# Fitting an antibody to an iron-only hydrogenase system regulator

How can one binder accommodate opposite charges and a nonpolar patch? This largely helical site, on the iron-only hydrogenase system regulator from Eubacteriales, presents lysine, arginine and aspartate alongside tyrosine and isoleucine.

Target sequence, possibly a single domain: MENRMAILGIFIHDIEQSEQVNALLHTYGQYIIGRLGIPHRDREVSVICVVLDAPNDIISALAGKLGRLPGVQAKAQYGK

Starting antibody Fv: VH: QVQLQESGPGLVKPSETLSLTCTVSGFSSKKYDVHWVRQAPGKGLEWLGVIANDGDTHYNTPFTSRLTISVDTSKNQFSLKLSSVTAADTAVYYCARGGLSYPDHWGQGTLVTVSS VL: EIVLTQSPDFQSVTPKEKVTITCRASQSVLKELHWYQQKPDQSPKLLIKHVSTLESGIPSRFSGSGSGTDFTLTINSLEAEDAATYYCQQTVTSVQTFGQGTKLEIK

Folding the sequences together gives this model.
Amino acid sequence: MENRMAILGIFIHDIEQSEQVNALLHTYGQYIIGRLGIPHRDREVSVICVVLDAPNDIISALAGKLGRLPGVQAKAQYGK
Amino acid sequence: QVQLQESGPGLVKPSETLSLTCTVSGFSSKKYDVHWVRQAPGKGLEWLGVIANDGDTHYNTPFTSRLTISVDTSKNQFSLKLSSVTAADTAVYYCARGGLSYPDHWGQGTLVTVSS
Amino acid sequence: EIVLTQSPDFQSVTPKEKVTITCRASQSVLKELHWYQQKPDQSPKLLIKHVSTLESGIPSRFSGSGSGTDFTLTINSLEAEDAATYYCQQTVTSVQTFGQGTKLEIK
């Protein structure tokens, strides 16, 4: 499997899901090389940006698991 | 109450396309993944693929050229099509709901026999 | 592709004994490892999710442990109804795989 670089954008609209989001990110932590989190109270959303270095199947799986959480959106943007 | 029910023809001729439907109730097809898994008689479970709640599909590597999984959310129906079948495709076919990626509720399965 | 190899393939067991089934992955599956039970002529049933979390309604005699590449399903005091085939499954990648299964029979 070939590793790829990706930016994973995560929007948390339901704050009660933050704990599950963080648990998933912790589980996949060996593939995360950078992370930035920003709460945005004006729109009642928290944004997490994660930089991944992983096989496509791993990136795809993490994005899918996050996107299944109620009130959470996750999308990967591949760099290569 | 979560229910999944597979349906389709029990007999398919070699080289033709196997076509199955999974009708679901008790959950929204827009919120859950649906997996397809098969089991040849006397053999183990073989994961075929999944359609995620956002419509993305992922197929097991040997099936990428022959397998199509789709959904009709207005009918709460999922479909599996497997082209160019051989006797090796004879199996019980299951659909299953995926919670956080793993199947947590399974249909009862439907046997498909590939024979001339 | 991640291959899951279970041991043993088959075991004949006596009620009330402790039974251990192993699942070894060809590469790390993190904590994304799940266990299923399939009784004869039935659909598979989820037993344990994420290595060690019992699914609702599953008896406490079932437990799971392990990490990374080596995982264990334990039945602490076997009951006759536990005669079944057991499968592990990984979901760390978008393409998922099952182990080949372990069949338990009652002596």

Every structure and binding effect here comes from computation, not experiment. Numbering is sequential along each chain. Binder residues carry VH or VL; the others belong to the target.

Initially, VH D33 forms a salt bridge with R68, as does VL E32 with K65. VL L30 rests against T27, Y28 and Q30. Each mutant is built on the parent sequence, meaning the best design so far.

## VL L to Y at position 30

Problem: How does this mutant bind compared with the parent sequence?

Solution: It is predicted to bind far more weakly. Leucine fits against T27, Y28 and Q30, whereas tyrosine yields no reliable pose. Its ring may be too bulky.

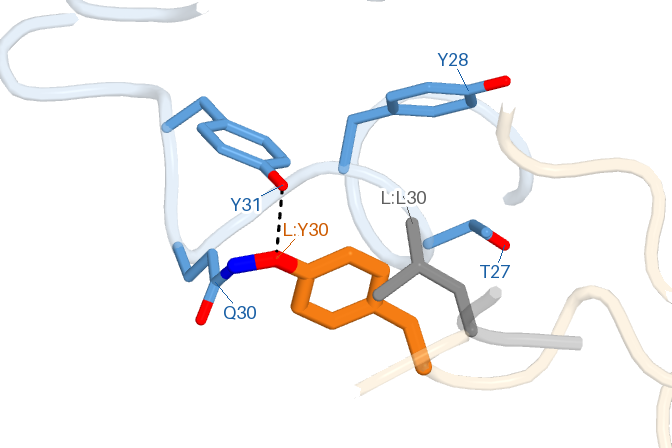
VL L to Y at position 30 near T27, Y28 and Q30, with the old side chain gray, the new orange and target residues blue. Throughout, dashed lines are the polar contacts of just the one model drawn; the description keeps to bonds found in a majority of the models.

## VH Y to Q at position 32, VL S to H at position 94

Problem: With these replacements, is binding predicted to drop?

Solution: No, it stays roughly level. VH Q32 gives up a marginal R68 contact. VL H94 retains backbone hydrogen bonding to D57, hydrogen bonds to S60 and contacts A61. Neither replacement is kept.

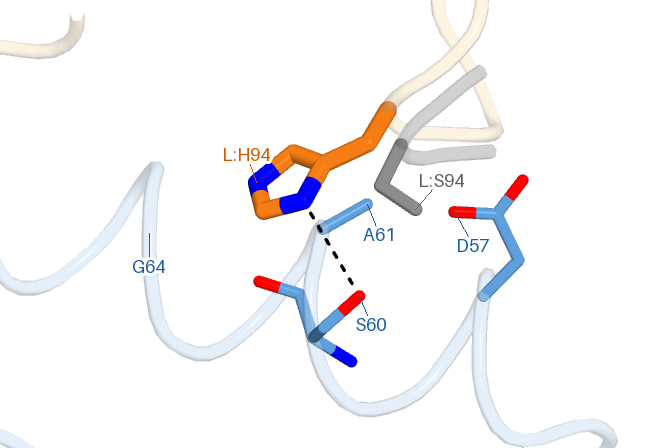
VL S to H at position 94, near D57, S60 and A61.

## VL L to M at position 30

Problem: True or false: this mutant would outperform the parent sequence.

Solution: False, it is predicted to underperform. Methionine is also nonpolar, yet gives no dependable pose, suggesting that leucine's branched shape matters against T27 and Y28.

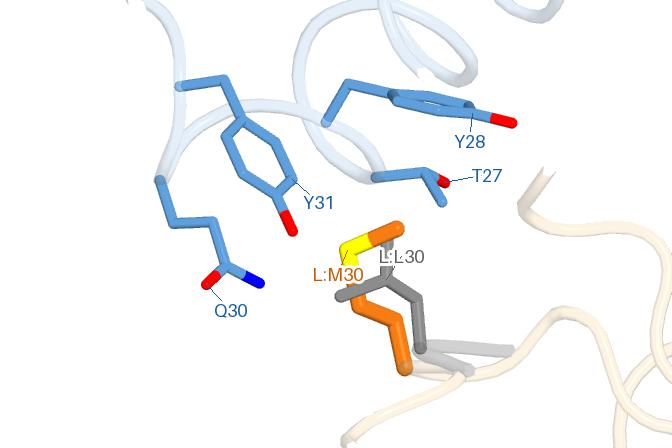
VL L to M at position 30, near T27, Y28 and Q30.

## VH L to S at position 100

Problem: How does binding compare with the parent sequence?

Solution: Predicted binding is about the same. Leucine only grazes Q20, K65, R68 and L69, so serine's lack of contact probably costs little. Leucine stays.

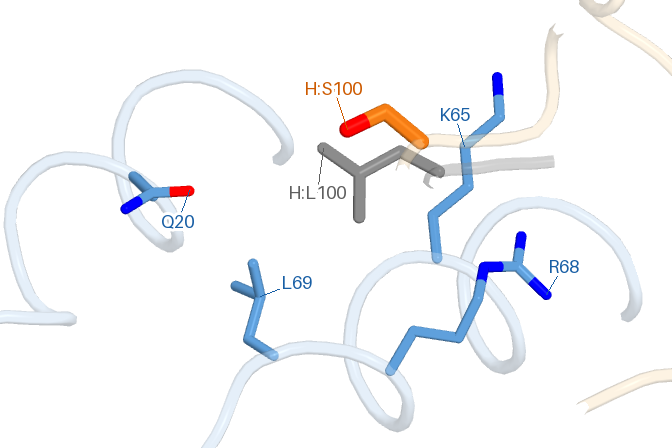
VH L to S at position 100, near Q20, K65, R68 and L69.

## VH G to D at position 99, VL V to L at position 92

Problem: Assume both replacements. Is binding predicted to drop?

Solution: Yes, sharply. In the parent sequence, the backbones of VH G99 and VL V92 hydrogen bond to R68 and Y28 respectively, and the valine nestles against Y28 and I58. The mutant cannot be placed reliably; either larger side chain might crowd the interface.

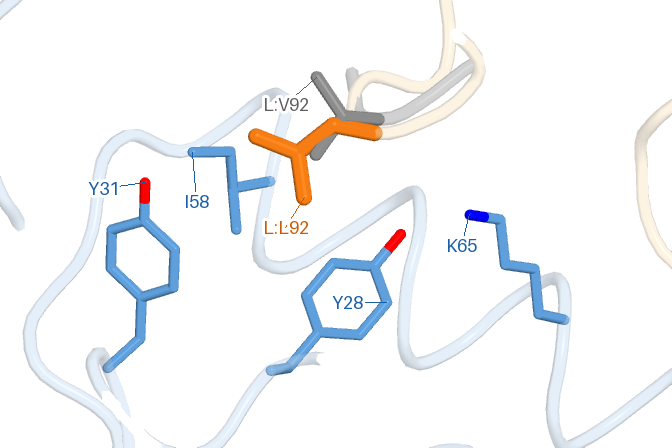
VL V to L at position 92, near Y28 and I58.

## VH A to Y at position 52, VL T to V at position 93

Problem: True or false: this pair would improve binding.

Solution: True, predicted binding improves, making this the parent sequence. VH Y52 lies against R68, which alanine does not reach, and VH N53 gains a hydrogen bond to R68's backbone. VL V93 keeps threonine's D57 and I58 contacts, while VL S94 loses its D57 hydrogen bonds and VH S101 leaves K65. Aromatic rings suit arginine, and valine suits isoleucine, so either replacement could contribute.

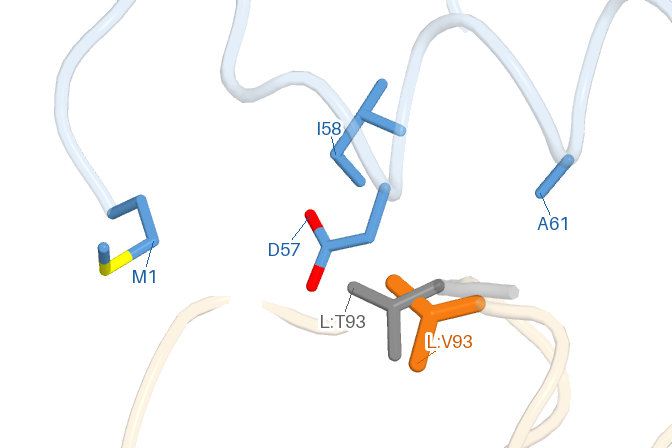
VL T to V at position 93, near D57 and I58.

## VH D to S at position 33

Problem: How does this mutant compare with the parent sequence?

Solution: It is expected to bind similarly. VH D33 now only brushes R68, which may explain why serine is tolerated despite making no contact. VH N53's hydrogen bond also disappears. Aspartate stays.

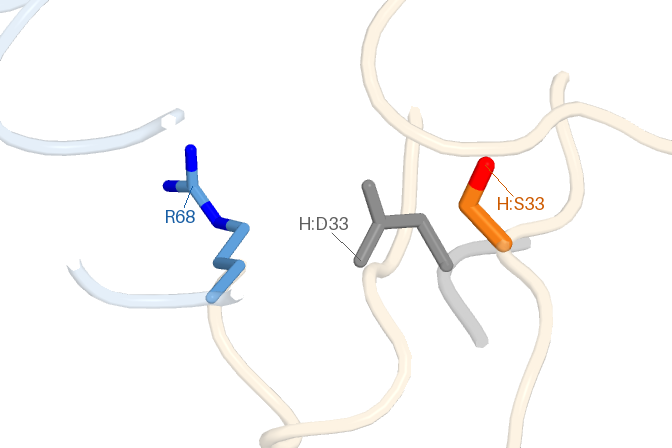
VH D to S at position 33, near R68.

## VL V to K at position 93

Problem: With this replacement, is binding predicted to drop?

Solution: Yes, steeply. Valine sits against D57 and I58; lysine gives no trustworthy pose. Although it could pair with D57, a long, charged chain probably fits poorly beside I58.

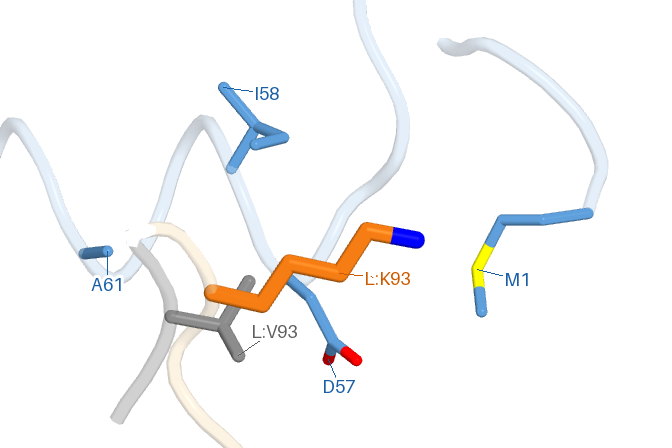
VL V to K at position 93, near D57 and I58.

## VL V to A at position 51

Problem: True or false: this mutant would outperform the parent sequence.

Solution: False, a near tie is predicted. Neither residue makes lasting contact with the target, and valine stays.

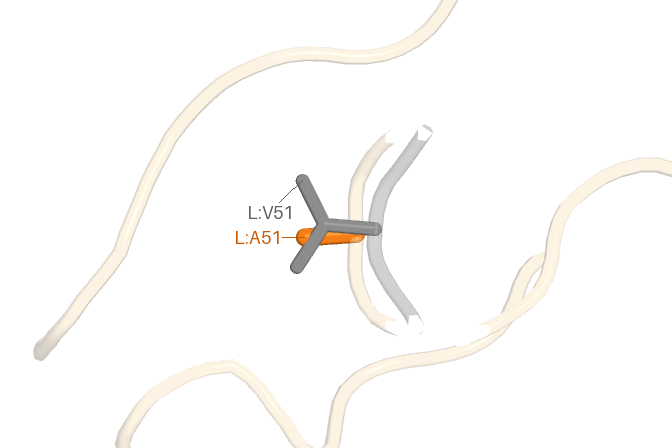
VL V to A at position 51, with no target residue close enough to draw.

## VH Y to R at position 52, VH L to R at position 100

Problem: How does binding compare with the parent sequence?

Solution: It is predicted to be far weaker. VH R52 puts positive charge beside R68 in place of aromatic packing, and VH N53 loses its hydrogen bond. VH R100 leaves L69 and merely skims Q20. Repulsion is plausible, though neither replacement is tested alone.

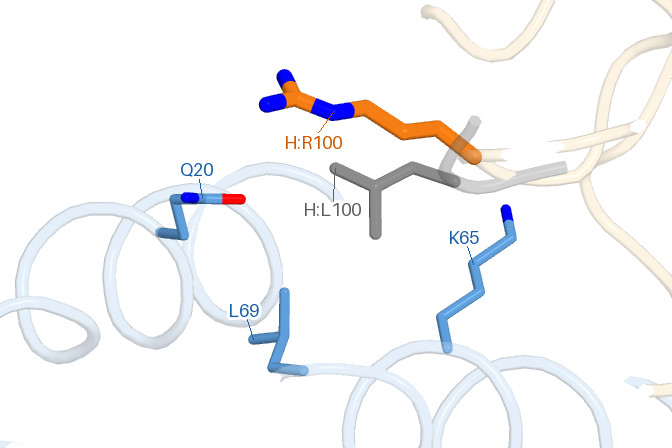
VH L to R at position 100, near Q20, K65 and L69.

## VH N to D at position 53, VL S to L at position 28

Problem: Assume both replacements. Is binding predicted to drop?

Solution: Yes, greatly, and the pose becomes uncertain. VH N53 hydrogen bonds to R68's backbone, while VL S28 hardly reaches Q30. Aspartate lacks asparagine's hydrogen bond donor, which may matter, but leucine could share the blame.

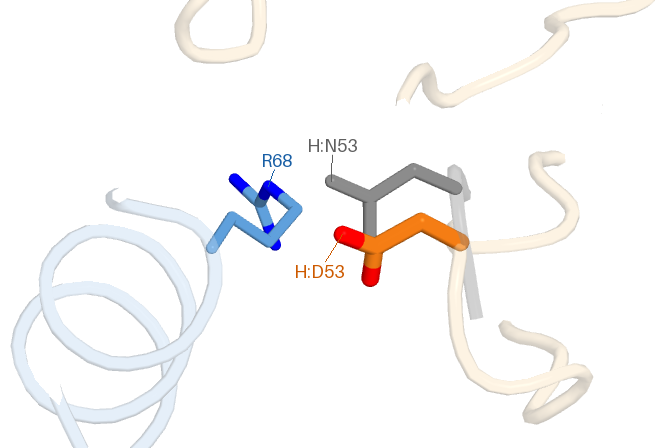
VH N to D at position 53, near R68.

## VH L to T at position 100

Problem: True or false: this replacement would improve binding.

Solution: False, modelled binding is about equal. The shorter threonine loses leucine's packing against L69, suggesting that contact is dispensable. Leucine stays.

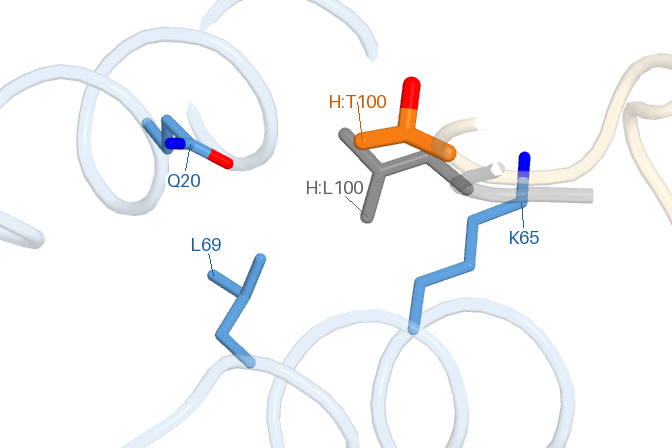
VH L to T at position 100, near Q20, K65 and L69.

## VL S to D at position 94

Problem: How does this mutant compare with the parent sequence?

Solution: It is predicted to bind far more tightly and becomes the parent sequence. Aspartate settles against A61, which serine scarcely touches, although VH N53's hydrogen bond and VH L100's packing against L69 are lost. These contacts do not explain so large a gain; longer-range attraction to the site's positive charges might contribute.

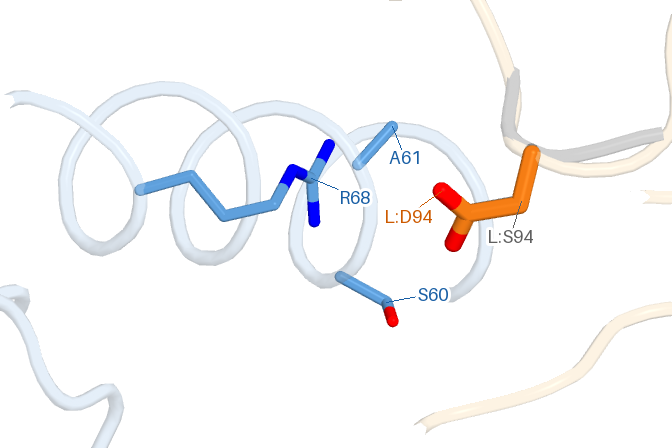
VL S to D at position 94, near S60, A61 and R68.

## VH L to I at position 100, VL D to S at position 94

Problem: With these replacements, is binding predicted to drop?

Solution: Yes, it drops. VH I100 contacts K65 and L69, its backbone hydrogen bonds to R68, and VH D33 regains its salt bridge. However, VL S94 withdraws from A61. Losing aspartate probably outweighs the added contacts.

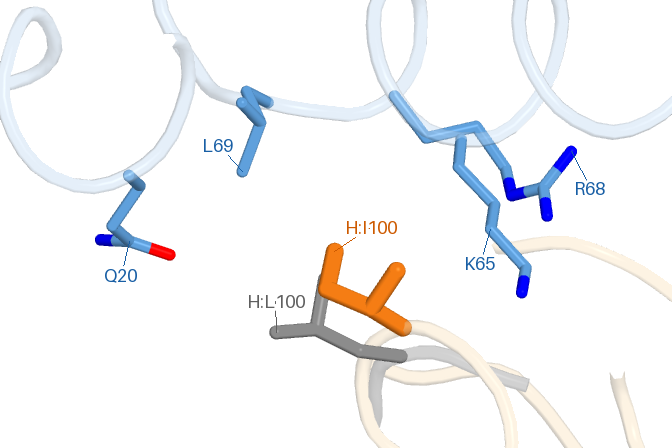
VH L to I at position 100, near K65, R68 and L69.

## VH Y to F at position 52, VL S to T at position 28

Problem: True or false: this mutant would outperform the parent sequence.

Solution: False, they are predicted to roughly tie. VH F52 still lies against R68, suggesting tyrosine's hydroxyl is unnecessary. VL T28 only grazes Q30 and Y31, and VH N53 recovers its hydrogen bond. Neither replacement is kept.

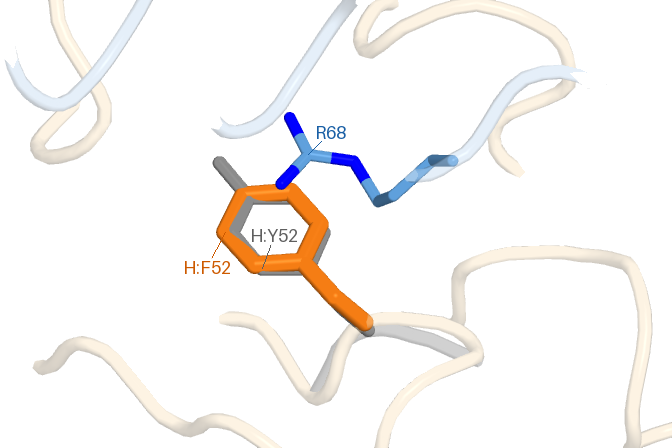
VH Y to F at position 52, near R68.

## VH N to D at position 53, VL D to I at position 94

Problem: How does binding compare with the parent sequence?

Solution: It is predicted to be much weaker. VH D53 loses most of asparagine's contact with R68. VL I94 touches S60 and A61 but removes the negative charge. Either replacement could be responsible.

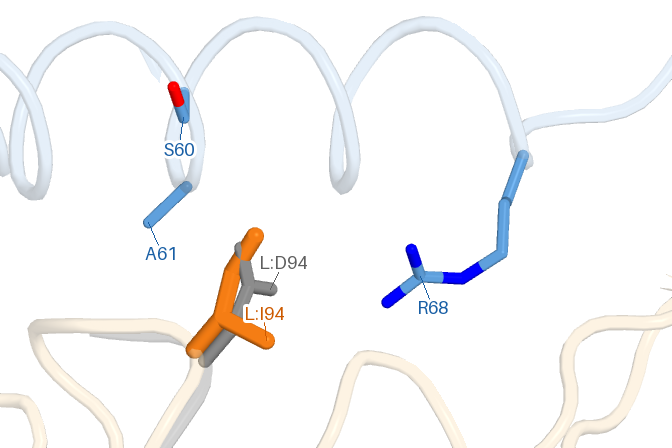
VL D to I at position 94, near S60, A61 and R68.

## What this target wants

The best design combines VH A to Y at position 52, VL T to V at position 93 and VL S to D at position 94. Its interface is confidently modelled, and its predicted binding far exceeds the starting design's.

Final sequence: VH: QVQLQESGPGLVKPSETLSLTCTVSGFSSKKYDVHWVRQAPGKGLEWLGVIYNDGDTHYNTPFTSRLTISVDTSKNQFSLKLSSVTAADTAVYYCARGGLSYPDHWGQGTLVTVSS VL: EIVLTQSPDFQSVTPKEKVTITCRASQSVLKELHWYQQKPDQSPKLLIKHVSTLESGIPSRFSGSGSGTDFTLTINSLEAEDAATYYCQQTVVDVQTFGQGTKLEIK

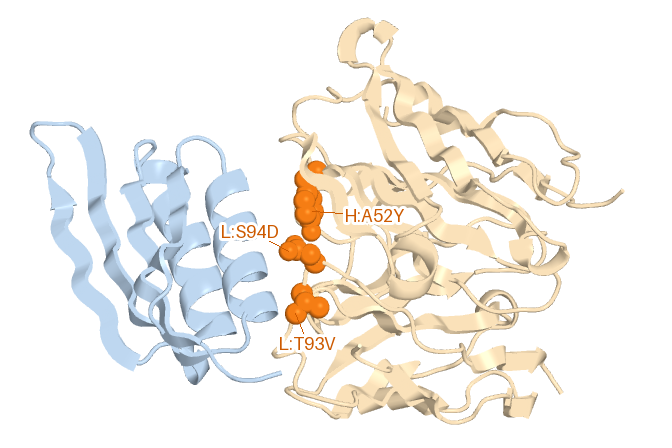
The final complex, with the target pale blue, the binder pale orange and replaced side chains as orange spheres.

The predictions favor an aromatic ring at VH position 52 and asparagine at VH position 53, both against R68, plus aspartate at VL position 94 beside A61. They favor branched, nonpolar VL L30, VL V92 and VL V93 across the Y28 and I58 patch. VL E32's salt bridge and VL T91's backbone hydrogen bond hold K65, though neither position is varied.

Avoid tyrosine or methionine at VL position 30 and lysine at VL position 93. Paired replacements also caution against positive charge facing R68, aspartate at VH position 53, and enlarging VH G99 or VL V92. VH position 100 tolerates small polar residues, and extra contacts alone do not ensure tighter predicted binding.